Scientist: How does a nanobody grip a run of beta strands where greasy side chains lie next to charged ones? That is the problem posed by this site on the C-type lysozyme inhibitor domain-containing protein from Rhodoplanes elegans.

The target is: MYITASAIVISLVVAAGAQEGQRLSCTGAMIEPTALAKTPQTIQVTVKSGNVSVDAGGKTTDARVVSNNTIQLKFEAGDLVGEYFHYTGQLFIIYPSGHLAQMTCSKK

The starting nanobody is: QVQLQESGGGLVQAGGSLRLSCAVSGIILAGAFMYWYRQAPGKQRELVAIISLGGMTRYADSAKGRFTISRDNTKNTVYLQMDNLKPEDTAVYYCNAFSGDAFYWGQGTQVTVSS

In silico complex, binder last:
């Protein structure tokens, strides 16, 4: 039996580097800074060979891995940039519109 | 208490350059997403540039290739280097931070580009 928070953190740290097939189920909010609005958001993130697939609202965006170290996974696609922090399970995505997705993820 | 103070605005001729600064207190800059916005008279406030927690940058189309966002975490200060300025860049420029699930805005600095 795994200790919930500690086991999740340990698993995220062990998964340093891009791993084929790793899936993240993420929940949080889309944030619009000028309107101070938060909209509930769910996304699925899949790590593939050298890229990341972001599935939100039925739209899939394929992103290139910029780096993946013990601290964080960074990825980008055009003007979209993303940062996933392995230790906390937090994901941040900056969309071309300037909106910020602030998410908490779990491994699937 | 979080405070954001913009500086470095002013009057500049078209084709010129300015560097804006945003001095931040009350939060650690390294833990914040930092934005530059601008608002011209009679227009909506628009995004100019973003720098993420991990240092990744993003620019609006109108700013790409001319403006550069950067930060100095030791001075807790964010910069916007603006090159090849055009009259349509005339606006009040605002620094904006997202940290600790909250937004913080500066009071703005006026940039005026004469033709």
């Amino acid at each position: 039996m795994y200790i919930t928070a500690s086991a999740i953190v340990i698993s995220l740290v062990v998964a340093a580097g891009a791993q084929e097939g790793q899936r993240l189920s993420c929940t949080g909010a889309m944030i619009e800074p000028t309107a101070l609005a938060k909209t509930p958001q769910t996304i699925q993130v899949t790590v593939k060979s050298g890229n990341v697939s972001v599935d939100a609202g039925g739209k899939t965006t394929d992103a290139r891995v910029v780096s993946n170290n013990t601290i964080q996974l960074k990825f980008e696609a055009g003007d979209l940039v993303g940062e996933y922090f392995h230790y906390t399970g937090q994901l941040f995505i900056i969309y071309p519109s300037g909106h910020l997705a602030q998410m908490t993820c779990s491994k699937k | 208490q979080v405070q954001l103070q913009e500086s470095g605005g002013g009057l500049v001729q078209a084709g010129g350059s300015l560097r804006l600064s945003c001095a931040v207190s009350g939060i650690i800059l390294a833990g914040a997403f930092m934005y530059w916005y601008r608002q011209a008279p009679g227009k909506q406030r628009e995004l100019v540039a973003i720098i993420s927690l991990g240092g990744m940058t993003r620019y609006a189309d109108s700013a790409k290739g001319r403006f550069t966002i950067s930060r100095d975490n030791t001075k807790n200060t964010v910069y916007l280097q603006m090159d090849n300025l055009k009259p349509e860049d005339t606006a009040v420029y605002y620094c904006n931070a997202f940290s600790g699930d909250a937004f913080y805005w500066g009071q703005g600095t006026q940039v005026t580009v004469s033709s």

Colleague: It has to cover nonpolar surface while accommodating polar groups. Every structure and outcome here is computed, so each verdict rests on a prediction and not on an assay. Mutations are always in the binder, and numbering runs sequentially along each chain, without an antibody scheme.

Scientist: The first round is p.Gly54Asn + p.Arg58Lys, in CDR2. Gly54's backbone hydrogen-bonds to target Lys74 and Glu83, while Arg58 rests against target Asp79 and bonds to its backbone. True or false: the pair weakens binding.

Colleague: True, predicted binding is far weaker. The nanobody has no reliable placement, so contacts cannot tell us which mutation is responsible. The starting design stays.

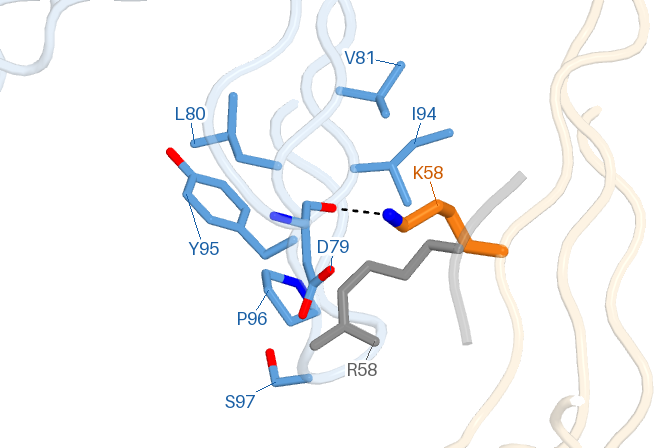
The p.Arg58Lys site, with the old side chain gray, the new one orange, and target residues including Asp79, Val81 and Ile94 blue. Throughout, dashed lines are the polar contacts of just the one model drawn; the discussion ignores those that don't recur across predictions.

Scientist: Asp101 in CDR3 hydrogen-bonds to target Gln102. If the design acquires p.Asp101Ser, which way does binding move?

Colleague: Probably nowhere; the prediction stays flat and the mutation is not kept. Serine only grazes target Lys38, suggesting that the aspartate's bond contributes little.

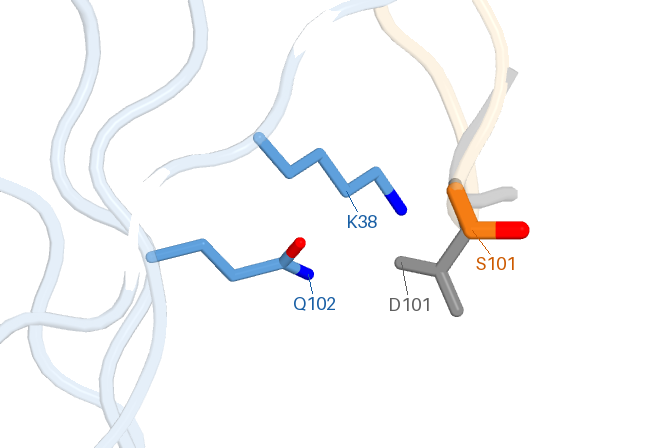
The p.Asp101Ser site with target Lys38 and Gln102.

Scientist: Characterise the outcome of p.Phe103Val. This CDR3 ring lies against target Ile31, Pro33 and Leu36.

Colleague: Essentially unchanged binding is predicted, so phenylalanine stays. Valine reaches only Leu36, and binder Asp101 loses its bond to target Gln102. A smaller nonpolar group apparently suffices.

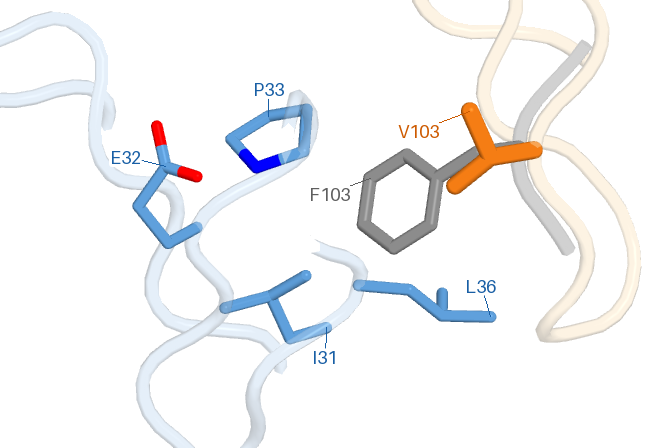
The p.Phe103Val site with target Ile31, Pro33 and Leu36.

Scientist: Met56 in CDR2 leans on target Lys74 and Val81. True or false: p.Met56Ile makes a weaker binder.

Colleague: True, modelled binding falls. Isoleucine keeps both neighbours, but target Asp79 loses its packing with binder Arg58, its salt bridge with binder Lys64 and its proximity to the like-charged binder Asp61. Replacing a flexible chain with a branched one may shift this edge of the interface.

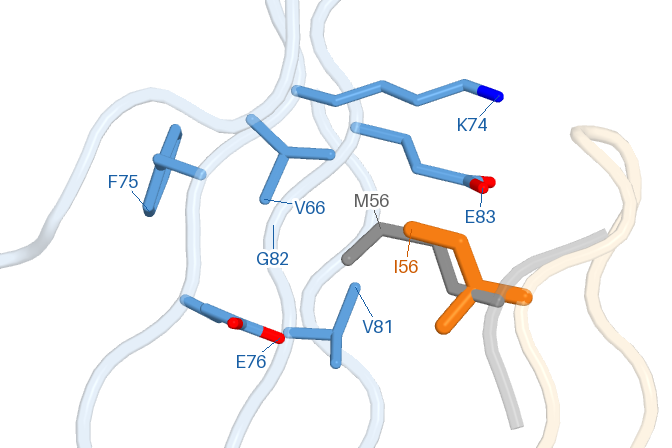
The p.Met56Ile site with target Lys74, Val81 and Glu83.

Scientist: Suppose the design takes p.Phe98Ala, where the CDR3 ring meets target Ile31, Leu100 and Gln102. Where does binding go?

Colleague: Steeply downward, the prediction says, with no dependable arrangement of the complex. A methyl group probably cannot cover the nonpolar surface that the ring buries.

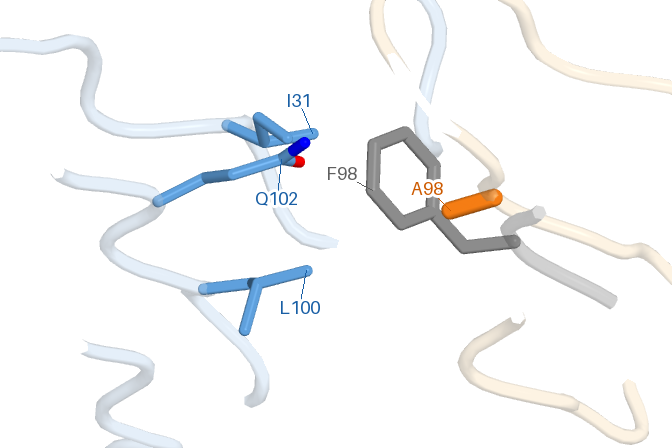
The p.Phe98Ala site with target Ile31, Leu100 and Gln102.

Scientist: How would you characterise p.Leu53Tyr + p.Phe103Tyr? Leu53 in CDR2 touches target Phe85 and Phe92, and Phe103 covers target Ile31, Pro33 and Leu36.

Colleague: Severely impaired predicted binding, and the docking is uncertain. Both mutations bring hydroxyls to nonpolar contacts, and Tyr53 adds considerable bulk, but either could be at fault.

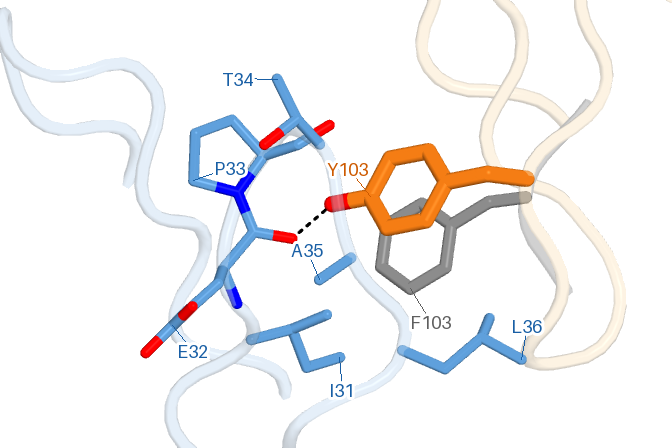
The p.Phe103Tyr site with target Ile31, Pro33 and Leu36.

Scientist: Take p.Leu53Gly + p.Gly54Arg, changing the leucine on target Phe85 and Phe92 and the glycine bonded to target Lys74 and Glu83. True or false: binding weakens.

Colleague: True, and the computed loss is large. No trustworthy pose emerges. Lost leucine packing or an arginine crowded beside target Lys74 might explain it, though this round cannot separate them.

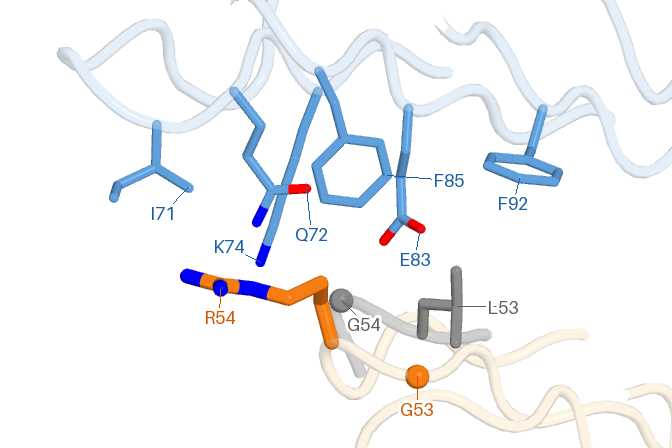
The p.Leu53Gly + p.Gly54Arg variant laid onto the earlier design's pose, with target Lys74, Glu83, Phe85 and Phe92.

Scientist: If p.Asp101Thr replaces the aspartate bonded to target Gln102, which direction does binding take?

Colleague: Most likely neither; predicted binding holds level, and aspartate stays. Threonine makes no lasting contact, while the backbone of binder Gly100 bonds to Gln102 instead. The loop seems to have alternative ways of meeting that glutamine.

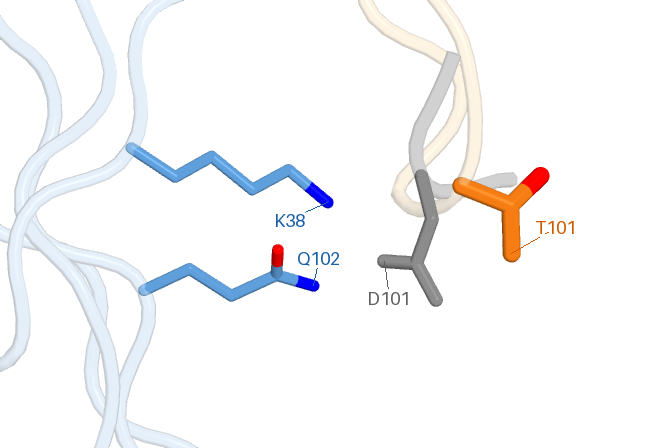
The p.Asp101Thr site with target Lys38 and Gln102.

Scientist: Characterise p.Phe103His, at the ring touching target Ile31, Pro33 and Leu36.

Colleague: Greatly impaired binding is predicted, with no clear placement to inspect. Since valine is tolerated, I infer that nonpolar character matters more here than having a ring.

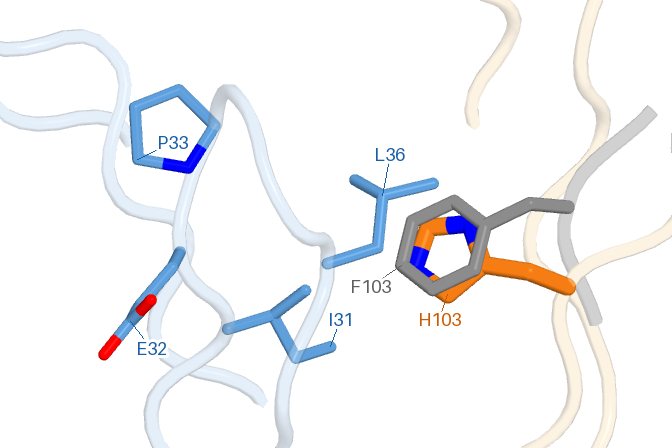
The p.Phe103His site with target Ile31, Pro33 and Leu36.

Scientist: True or false: p.Arg58Tyr, replacing the arginine that holds target Asp79, weakens binding.

Colleague: True, as modelled. Tyrosine touches target Asp79, Ile94, Pro96 and Gly98, and bonds to Pro96's backbone. Meanwhile binder Asp101 trades target Gln102 for a salt bridge with target Lys38, and binder Trp105 leaves target Thr34. Fitting the ring may displace the nanobody, but the contacts give no clear explanation.

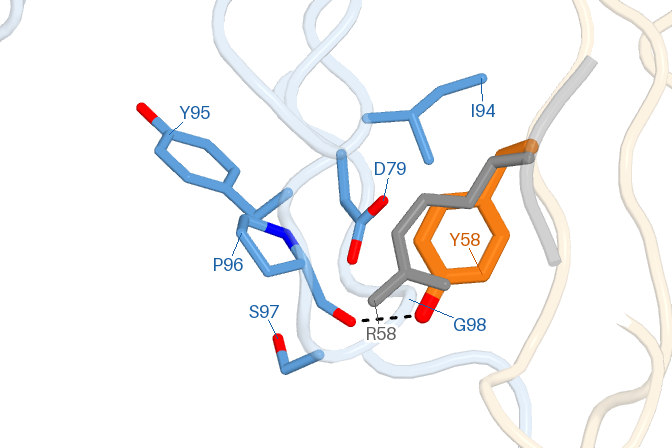
The p.Arg58Tyr site with target Asp79, Ile94, Pro96 and Gly98.

Scientist: Imagine p.Met56Phe, at the methionine lying on target Lys74 and Val81. Which way does binding move?

Colleague: Downward, in the prediction. The ring keeps those contacts and adds target Val66 and Glu83, while binder Asp61 moves away from target Asp79. With isoleucine also losing, methionine's slender flexibility may be what suits this spot.

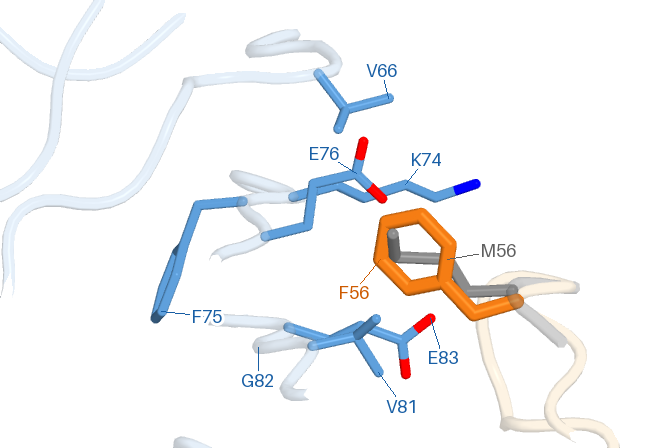
The p.Met56Phe site with target Val66, Lys74, Val81 and Glu83.

Scientist: What is the outcome of p.Gly54Glu, where the backbone bonds to target Lys74 and Glu83?

Colleague: Impaired predicted binding, so the starting design still stands. Both bonds survive, and glutamate presses against target Lys74, Glu83 and Phe85. A side chain may strain this turn, or its charge may sit poorly beside Glu83.

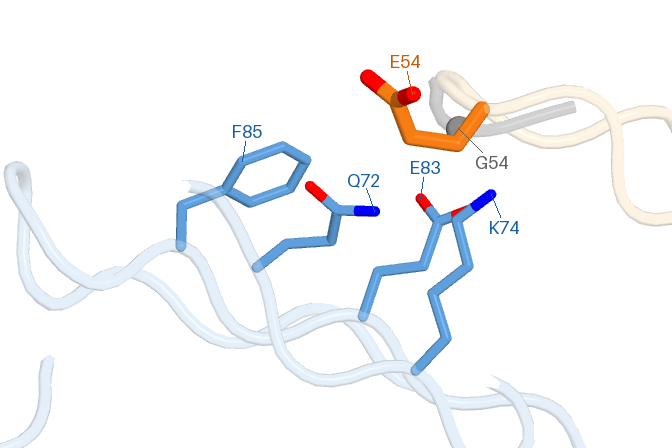
The p.Gly54Glu site with target Lys74, Glu83 and Phe85.

Scientist: Phe33 in CDR1 sits on target Phe92, Ile94 and Leu100. True or false: p.Phe33Ile makes a weaker binder.

Colleague: False, it is predicted to bind more strongly and becomes the best design so far. Isoleucine keeps the same partners, and binder Leu53 gains a backbone hydrogen bond to target Glu83. The smaller side chain may let CDR2 settle closer.

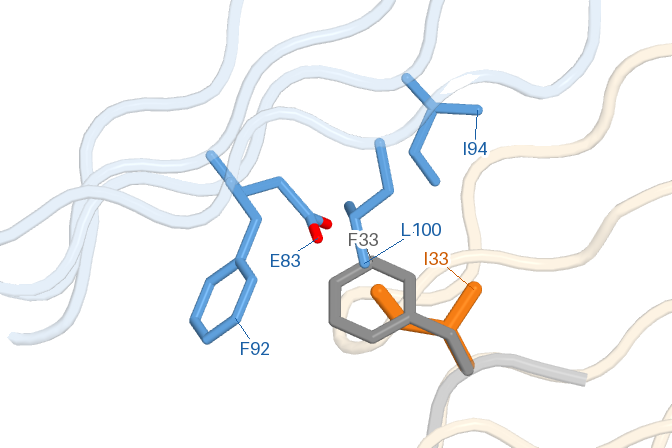
The p.Phe33Ile site with target Glu83, Phe92, Ile94 and Leu100.

Scientist: Suppose that design acquires p.Ile33Phe + p.Leu53His. Ile33 touches target Phe92, Ile94 and Leu100; Leu53 touches target Phe85 and Phe92 and has the backbone bond to Glu83. Where does binding go?

Colleague: Far downward, by the prediction. Both positions keep their packing partners, and histidine hydrogen-bonds to Glu83, though the backbone bond goes. Restoring phenylalanine presumably surrenders the previous gain, and polar histidine on an aromatic patch may cost more. Ile33 and Leu53 stay.

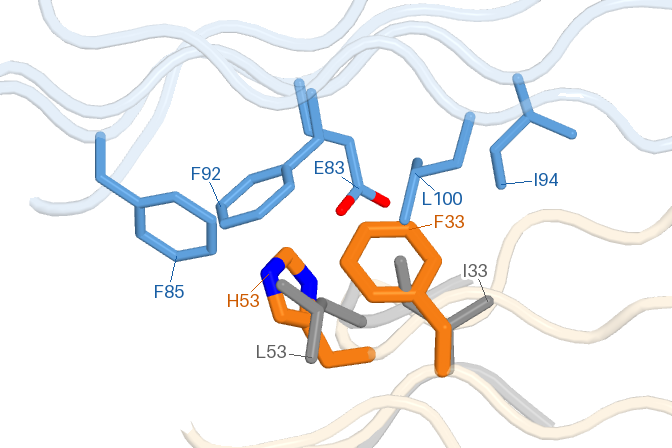
The p.Ile33Phe + p.Leu53His sites with target Glu83, Phe85, Phe92, Ile94 and Leu100.

Scientist: Characterise p.Leu53Ile, at that same leucine beside target Glu83, Phe85 and Phe92.

Colleague: Improved binding is predicted, and the mutation is carried forward with Ile33. The backbone bond and both aromatic partners remain, so contacts alone do not explain the gain. Branching nearer the backbone may fit better or steady the loop.

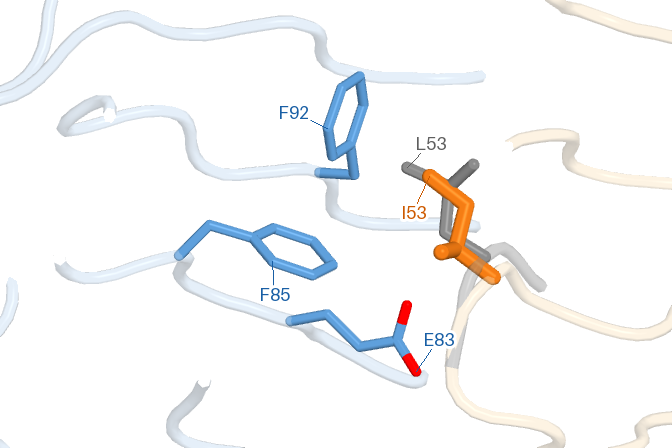
The p.Leu53Ile site with target Glu83, Phe85 and Phe92.

Scientist: In the best design so far, Arg58 bonds to the backbone of target Gly78 and touches target Asp79 and Val81, while Asp101 bonds to target Gln102. True or false: p.Arg58Ile + p.Asp101Ser weakens binding.

Colleague: False, computed binding strengthens, and both are kept. Ile58 nestles against target Val81 and Ile94, Ser101 bonds to Gln102, and binder Phe103 loses a contact with target Leu100. Serine's neutral result earlier points toward compact nonpolar packing by Ile58, but that result comes from a different background, so the credit stays with the pair.

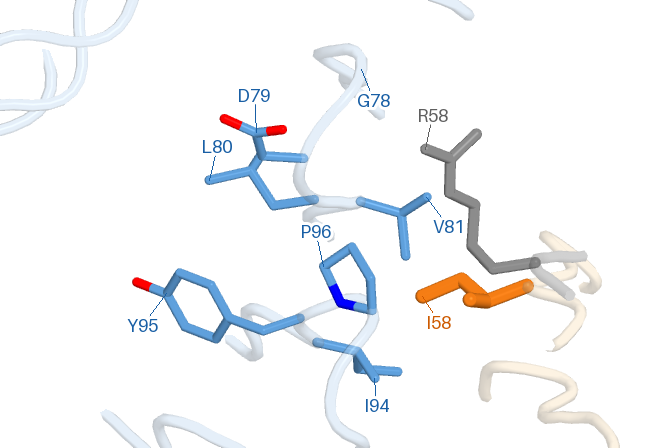
The p.Arg58Ile site with target Gly78, Asp79, Val81 and Ile94.

Scientist: Tyr35 in CDR1 now rests on target Pro33 and Gly98 and bonds to the latter's backbone. With p.Tyr35Ser, which way would binding move?

Colleague: Downward is the expectation, so tyrosine stays. Serine has no persistent contact, although binder Ile58 picks up target Pro96 and binder Trp105 picks up target Pro33. Serine keeps a hydroxyl but probably lacks the reach to use it.

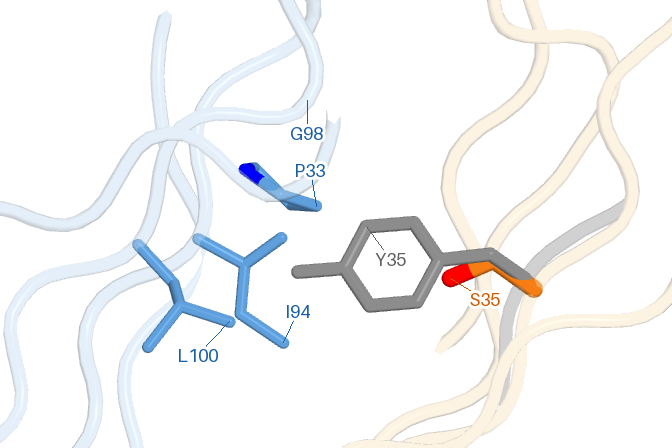
The p.Tyr35Ser site with target Pro33, Ile94, Gly98 and Leu100.

Scientist: Which design is best overall?

Colleague: The one carrying p.Phe33Ile + p.Leu53Ile + p.Arg58Ile + p.Asp101Ser. It is predicted to bind far better than the start, with a confidently modelled interface.

Its sequence is: QVQLQESGGGLVQAGGSLRLSCAVSGIILAGAIMYWYRQAPGKQRELVAIISIGGMTIYADSAKGRFTISRDNTKNTVYLQMDNLKPEDTAVYYCNAFSGSAFYWGQGTQVTVSS

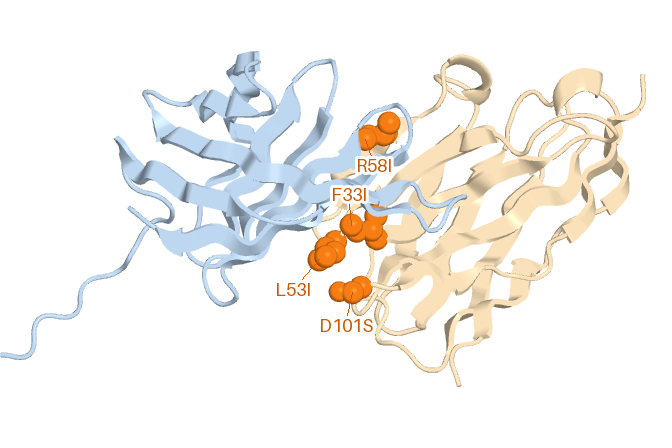
The whole final complex, with the target pale blue, the binder pale orange, and side chains that differ from the start as orange spheres.

Scientist: What does this target want from a binder?

Colleague: The predictions favor compact nonpolar side chains over its hydrophobic strands. Binder Ile33 covers target Phe92, Ile94 and Leu100, and binder Ile53 meets target Phe85 and Phe92. Binder Ile58, supported only as part of a pair, lies on target Val81 and Ile94.

Around these, they favor keeping the binder's large Phe98 and Tyr35, its flexible Met56, and Gly54, whose backbone bonds to target Lys74 and Glu83. Binder Ser52 and the Ile53 backbone also bond to that glutamate. Binder position 103 accepts nonpolar phenylalanine or valine, and 101 tolerates aspartate, serine or threonine.

In the binder, they argue against small residues at 35 or 98, histidine at 103, isoleucine or phenylalanine at 56, tyrosine at 58 and glutamate at 54. Tyrosine, glycine and histidine at 53, like asparagine and arginine at 54, appear only in losing pairs and remain suspect. Extra contacts alone do not bring better predicted binding; the shape and polarity of each side chain seem to matter more.